Side-chain replacements in a nanobody against a cupin domain protein

The target was a cupin domain protein from Actinomycetes: MTTWVLSGDDGRNGLTVARIRVVRPASRRPEDQRVHPGRDWFTVLSGTIELLLGEREVLVHEGEAASFSTMTPHAFGARGGPAEVIAVFDPDGERNHVDA

The starting nanobody, numbered sequentially along its chain: QVQLQESGGGLVQAGGSLRLSCAASGSISSIDVNGWYRQAPGKQRELVAVIHRGSAYYADSVKGRFTISRDNAKNTVYLQMDSLRPEDTAVYYCNAANIFNYDENYWGQGTQVTVSS

Structure prediction before any mutation:
Amino acid sequence: MTTWVLSGDDGRNGLTVARIRVVRPASRRPEDQRVHPGRDWFTVLSGTIELLLGEREVLVHEGEAASFSTMTPHAFGARGGPAEVIAVFDPDGERNHVDA
Amino acid sequence: QVQLQESGGGLVQAGGSLRLSCAASGSISSIDVNGWYRQAPGKQRELVAVIHRGSAYYADSVKGRFTISRDNAKNTVYLQMDSLRPEDTAVYYCNAANIFNYDENYWGQGTQVTVSS
Repeated sequence: MTTWVLSGDDGRNGLTVARIRVVRPASRRPEDQRVHPGRDWFTVLSGTIELLLGEREVLVHEGEAASFSTMTPHAFGARGGPAEVIAVFDPDGERNHVDA
Repeated sequence: QVQLQESGGGLVQAGGSLRLSCAASGSISSIDVNGWYRQAPGKQRELVAVIHRGSAYYADSVKGRFTISRDNAKNTVYLQMDSLRPEDTAVYYCNAANIFNYDENYWGQGTQVTVSS
């Protein structure tokens, strides 16, 4: 997968914004899932994303969006061909958030 | 391609301290998440600590005793382990990854930590 970081160091608030081109399915191995503090959000510009959240799978289609805590084991990959997303990562999202 | 090498494990008395190091080499410019995991015999690998851009999270079992840190100049991640207990005995693995690129996920070979009473 290829990532173009859009926010740069001159961005405010510590958010990371990236355009991501995804060409492979998500790995099904649990050790390939990420865990780190924060919250991620993405919207699908084209294609379909398979979002893995531990053992759960969510399909996110073109024009749809998803948001999740990055402390949940997670990964995403393309389903049925290449996909592109805009992703936003907030490193403070979990520290400033109280579970409702 | 990234290579990770742990060091600093060994045998220590309960109440003692160790510092683990994880040196990274290769194509490291995209690495922005670092972690330490551990696996005791007969148990699943568990998260110990993780750091991203200076923000750290610790498992409840180690909070207040362990500190993760990163030295960007040396491309090295540390786990300072204080007030060690016998239940901390495990193989410790370092992990390096990118927050968005799931093709970027690397593991070290592990270093043994043994805490005797």

None of these binders was made or assayed; all structures and effects on binding are computed predictions.

1. The first mutant carried E104→D in CDR3, where the glutamate's backbone hydrogen-bonded to target R34. The replacement was predicted to be tolerated, with no real gain, and the starting design remained the parent. Aspartate kept the bond, as one might expect of a contact made by the main chain.

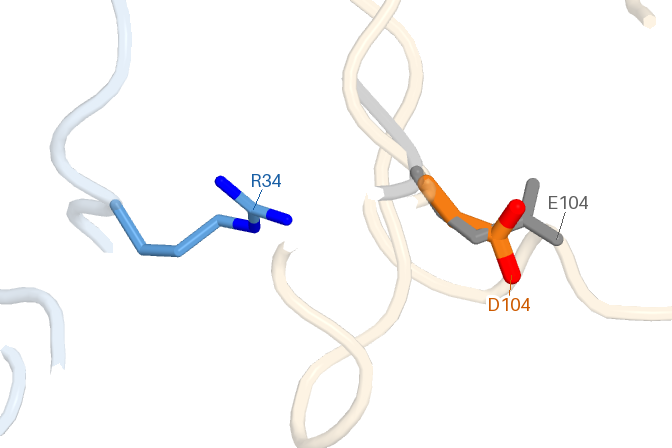
E104→D beside target R34, with the old side chain in gray, the new one in orange and target residues in blue. The close-ups each come from a single predicted structure, whose polar contacts are dashed; only those that persist from model to model count as bonds in the text.

2. V33→D replaced a CDR1 valine that rested against target H36. This mutant underperformed badly in silico. Aspartate still touched the histidine, but binder N101 and Y102 lost their backbone hydrogen bonds to target R34. A charge was probably costly in a spot suited to nonpolar packing.

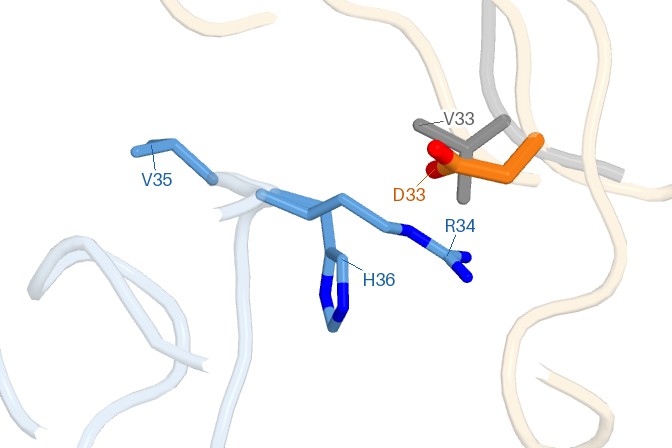
V33→D with target R34, V35 and H36.

3. Next came D103→V + N105→D in CDR3. D103 had formed a salt bridge with target R24 and a hydrogen bond to the backbone of target M1; N105 had bonded to the backbone of target E31 and leaned on target R34. The pair was predicted to be severely damaging. No reliable binding pose emerged, so the loss of these polar anchors is only a plausible explanation, and neither replacement can be singled out.

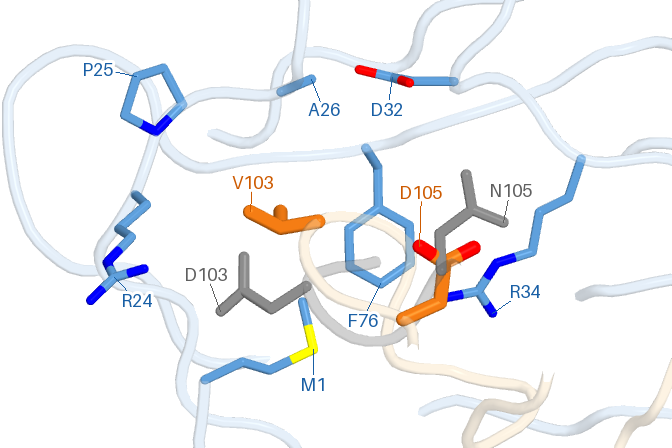
D103→V + N105→D among target residues including M1, R24, D32 and R34.

4. F100→M + Y102→F altered two CDR3 aromatics. F100 had lain across target T3, T16, A18, I20, A87 and F89, and Y102 against target M1, R34, H74, A75 and F76. In silico, the mutant underperformed the parent. F102 retained the tyrosine's contacts, whereas M100 no longer reached target A18 or I20, and binder N105 lost its hold. Methionine may have filled this hydrophobic patch less well, though the two replacements were not separated.

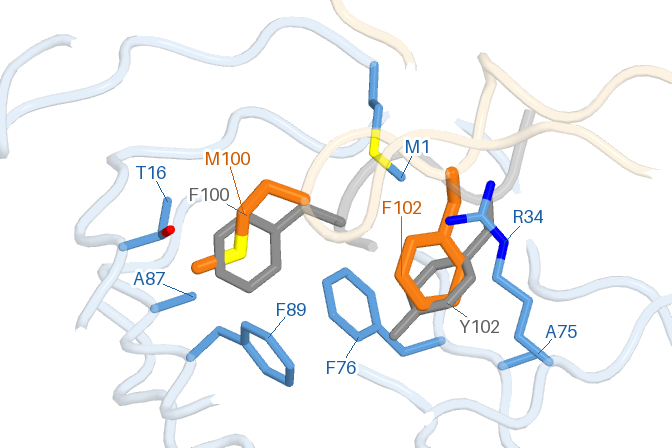
F100→M + Y102→F with target residues including T16, R34, F76 and F89.

5. V50→I enlarged a CDR2 residue that sat against target H36. The prediction was that this would be damaging. Isoleucine additionally reached target P37, but binder V33 came away from target H36 and binder A97 from target R34. Even one extra carbon may have crowded the neighbors.

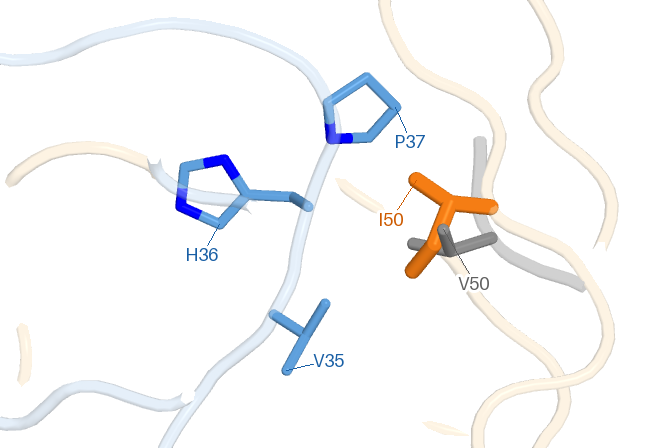
V50→I with target V35, H36 and P37.

6. N98→T + D103→E changed two CDR3 positions: N98 had a backbone hydrogen bond to target R34, and D103 engaged target M1 and R24. The combination was tolerated in silico, level with the parent, and was not kept. Both positions preserved their bonds, and glutamate also packed against target R24, although binder E104 and N105 lost contacts with target R34. The salt bridge apparently accepted either acid.

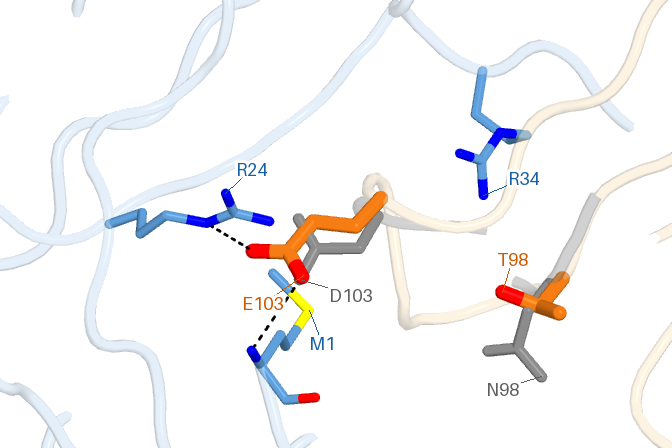
N98→T + D103→E with target M1, R24 and R34.

7. In CDR2, Y57→K exchanged a tyrosine lying on target M71. The predicted effect was neutral, and the parent stayed. Lysine touched target M71 and P37, suggesting that its long aliphatic stem could stand in for the ring.

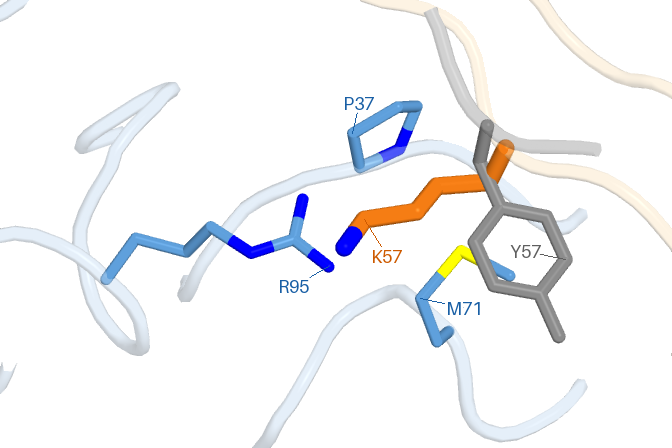
Y57→K with target P37, M71 and R95.

8. S55→R + A56→T replaced two small CDR2 residues that only grazed target P37. This mutant outperformed the parent in silico and became the new parent. R55 formed a salt bridge with target D92, hydrogen-bonded to target N13 and the backbone of target R12, and packed against target R12, P37 and P91. T56 remained marginal. The contacts point to arginine's reach and charge as the likely benefit, but it was never tried alone.

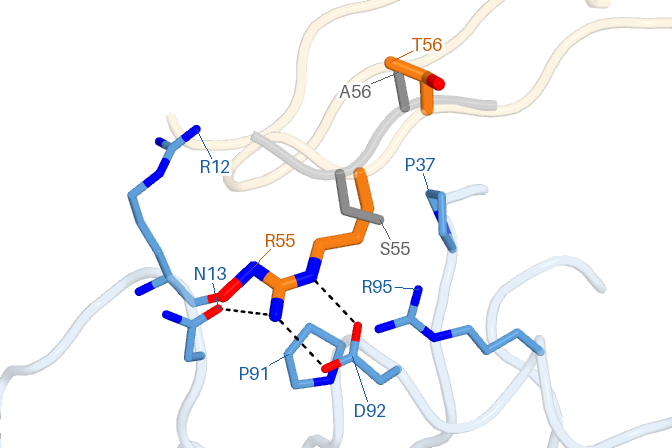
S55→R + A56→T with target residues including R12, N13, P37, P91 and D92.

9. V33→G + N101→I removed the CDR1 side chain on target H36 and changed a CDR3 asparagine that touched target M1 and bonded through its backbone to target R34. The pair was predicted to be highly damaging. Glycine made no lasting contact, and isoleucine kept only the backbone bond. Lost packing at either position could have been responsible.

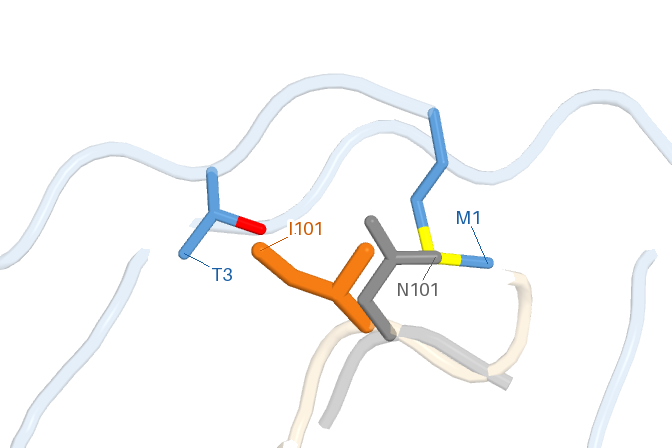
N101→I with target M1 and T3.

10. V33→R + D103→W put larger residues in place of the valine on target H36 and the aspartate bonded to target M1 and R24. The mutant fell far below the parent in silico. R33 brought its positive charge close to target R34, while W103 packed against target M1 and R24 without the former hydrogen bond or salt bridge. Charge repulsion and the missing acid may both have contributed.

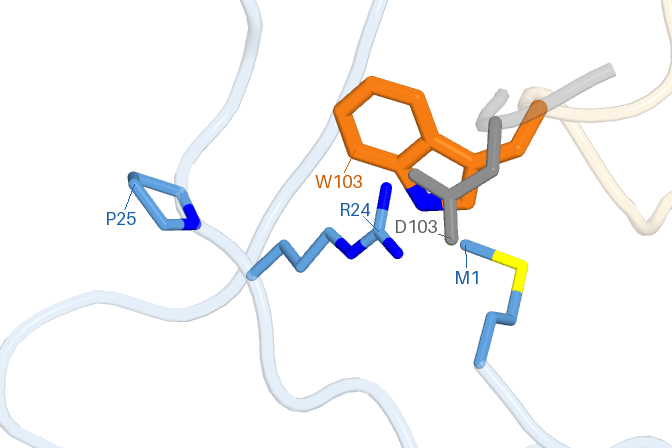
D103→W with target M1, R24 and P25.

11. G54→N added a side chain to a CDR2 glycine that just brushed target R12. It was predicted to be tolerated, without advantage, and was dropped. Asparagine found no stable partner, and neighboring binder R55 lost contact with target N13 and P91, which suggests that those particular contacts were dispensable.

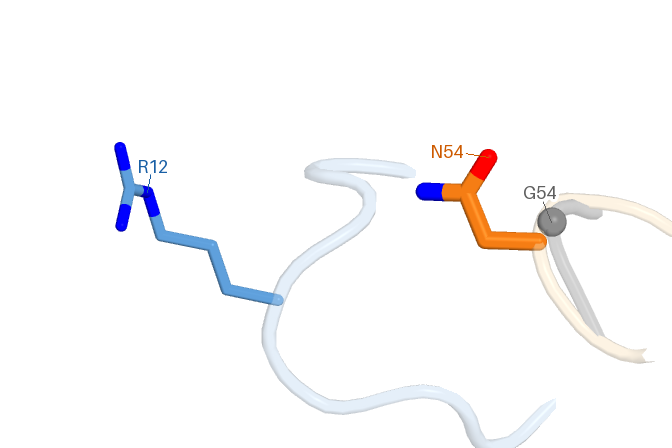
G54→N beside target R12.

12. A97→W placed a large ring in CDR3, where alanine had touched target R34. The replacement was predicted to be advantageous and was carried forward. Tryptophan packed against both target R34 and H36, while binder V33 and V50 lost contact with that histidine. Binder F100 gained packing on target T3 and V5 and a backbone bond to target T3. The broad indole probably suited the flat faces of arginine and histidine, and may have shifted the loop.

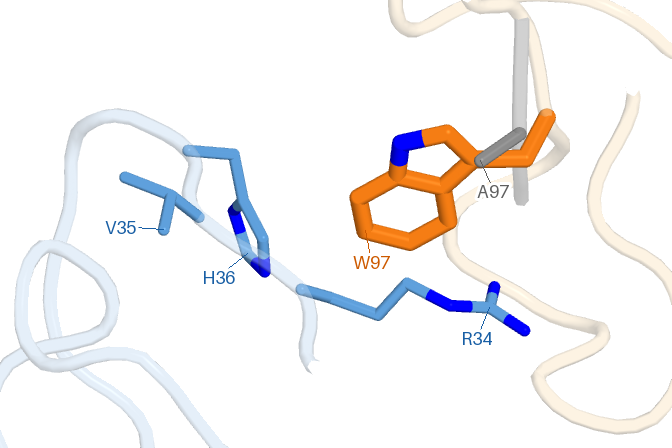
A97→W with target R34, V35 and H36.

13. E104→W introduced another tryptophan into CDR3, at the position whose backbone bonded to target R34. Here the mutant underperformed by a wide margin in silico. W104 scarcely met the arginine, and binder F100 lost its contacts with target T3 and V5. Since aspartate had been tolerated, either the added bulk or the lost negative charge may have unsettled the loop.

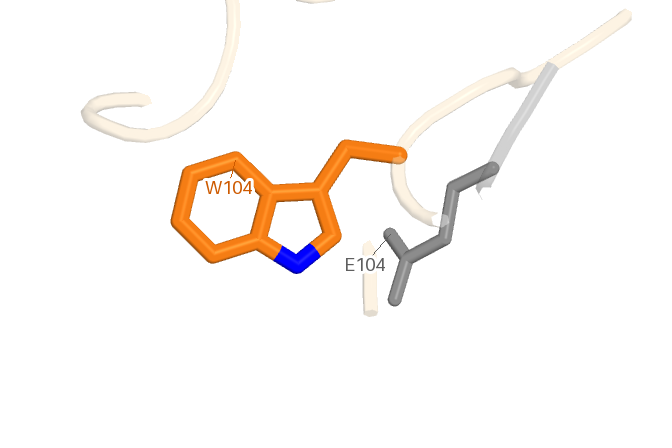
E104→W, with no target residue near enough to be drawn.

14. F100→S + N105→L changed both sides of the CDR3 contact surface. F100 now lay on target T3, V5 and T16, and N105 engaged target E31 and R34. Severe damage was predicted. The model could not place this binder with confidence, leaving no new contacts to interpret. Serine would offer little hydrophobic surface and leucine no side-chain hydrogen bond, so either could have mattered.

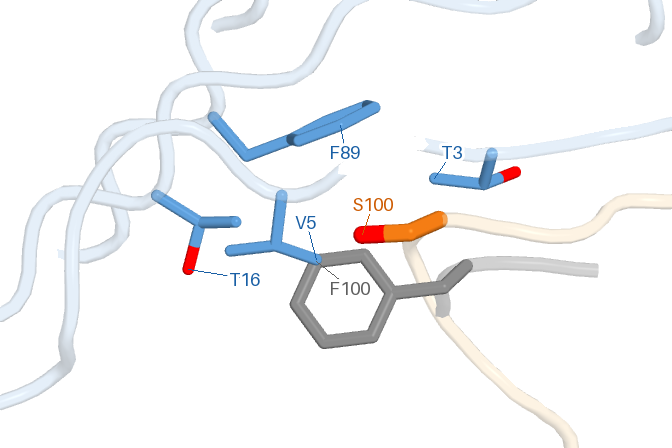
F100→S with target T3, V5, T16 and F89.

15. N98→S shortened a CDR3 residue that, in this parent, had no persistent contact with the target. The mutant outperformed the parent in silico and took its place. Serine made no lasting contact either, although binder V33 returned to target H36. The contacts do not really explain the gain; an effect on loop shape is possible.

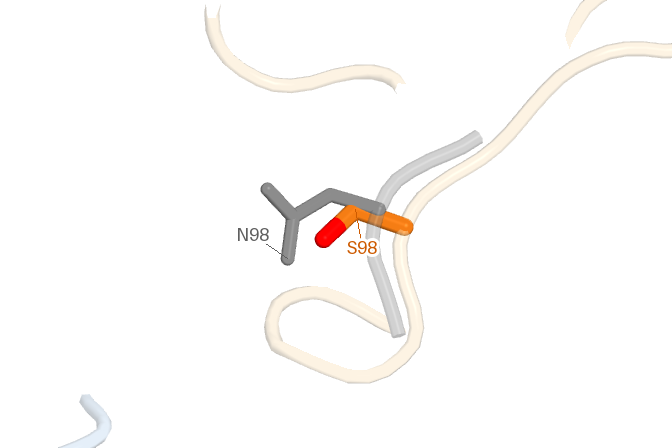
N98→S, with no target residue within drawing range.

16. W97→F reduced the CDR3 ring that lay against target R34 and H36. This was predicted to be strongly damaging. Phenylalanine touched the same residues, but binder F100 lost target T3 and V5 and instead touched target A18. F100 had also lacked those contacts just before tryptophan replaced alanine, so the full indole may have been needed to position the loop.

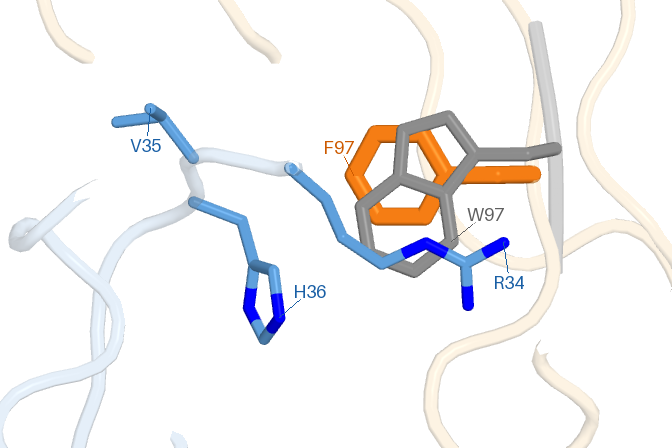
W97→F with target R34, V35 and H36.

17. Y57→L + Y102→W replaced two tyrosines. Y57 in CDR2 rested on target M71; Y102 in CDR3 packed against target M1, R34, H74 and F76 and now hydrogen-bonded to target H36 and H74. The mutant underperformed in silico. Leucine added contacts with target V35 and P37, while tryptophan kept the packing but lost the histidine bonds. Because position 57 had accepted lysine, suspicion falls on W102, though it was not isolated.

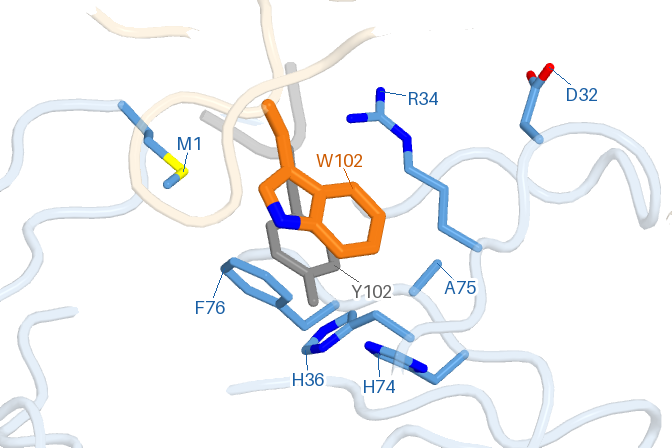
Y102→W among target residues including R34, H36, H74 and F76.

18. F100→H put a smaller, polar ring in place of the CDR3 phenylalanine on target T3, V5 and T16. On its own, this replacement was predicted to be very damaging. Histidine retained the backbone bond to target T3 but none of the packing. The site appeared to need a large nonpolar ring, consistent with the methionine and serine mutants.

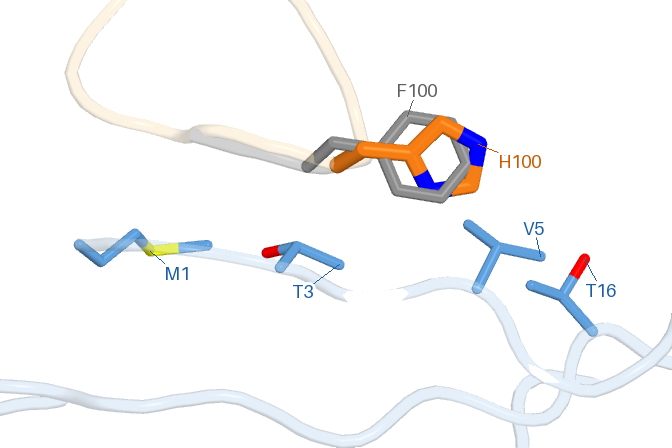
F100→H with target M1, T3, V5 and T16.

19. I99→L + Y102→F made two conservative changes in CDR3. I99 had touched target H36 and F89, and Y102 had bonded to target H36 and H74. In silico, the pair greatly underperformed the parent. Leucine kept only target F89, and phenylalanine, lacking the hydroxyl, lost contact with both histidines. Binder V33 also left target H36. Weakened contact around that histidine was a likely cause, but the replacements' separate shares are unknown.

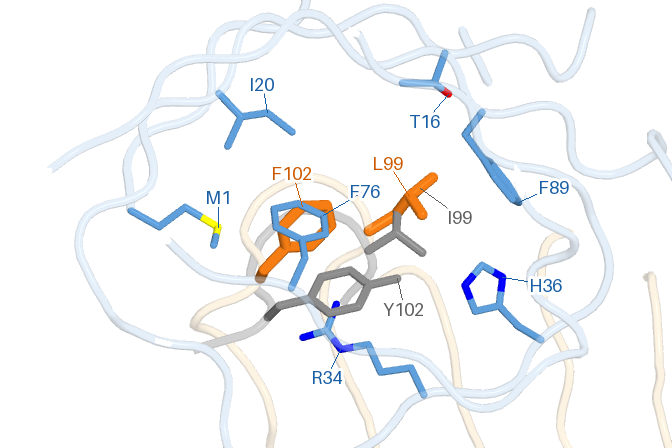
I99→L + Y102→F with target residues including R34, H36, F76 and F89.

The best design overall was mutant 15, carrying S55→R + A56→T + A97→W + N98→S. It far outperformed the starting nanobody in silico, with a confidently modelled interface.

Its sequence was: QVQLQESGGGLVQAGGSLRLSCAASGSISSIDVNGWYRQAPGKQRELVAVIHRGRTYYADSVKGRFTISRDNAKNTVYLQMDSLRPEDTAVYYCNAWSIFNYDENYWGQGTQVTVSS

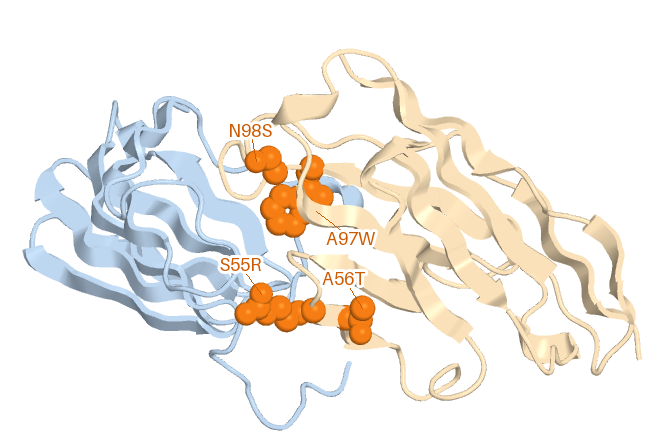
The final complex, with the target in pale blue, the binder in pale orange and side chains that differ from the start as orange spheres.

For this target, the predictions favored a binder built around target R34 and H36, with tryptophan at binder position 97 against both and valines at 33 and 50 beside the histidine. They favored phenylalanine at 100 on target T3, V5 and T16, and serine at 98 for unclear reasons. On evidence from paired replacements, they also favored isoleucine at 99, tyrosine at 102 bonding to target H36 and H74, an acid at 103 near target M1 and R24, asparagine at 105 by target E31, and arginine at 55 reaching target D92, alongside threonine at 56. Binder positions 54 and 57 allowed some variation, and 104 accepted either acid. The predictions argued against charge at 33, extra bulk at 50, a smaller ring at 97, a polar residue at 100 and tryptophan at 104.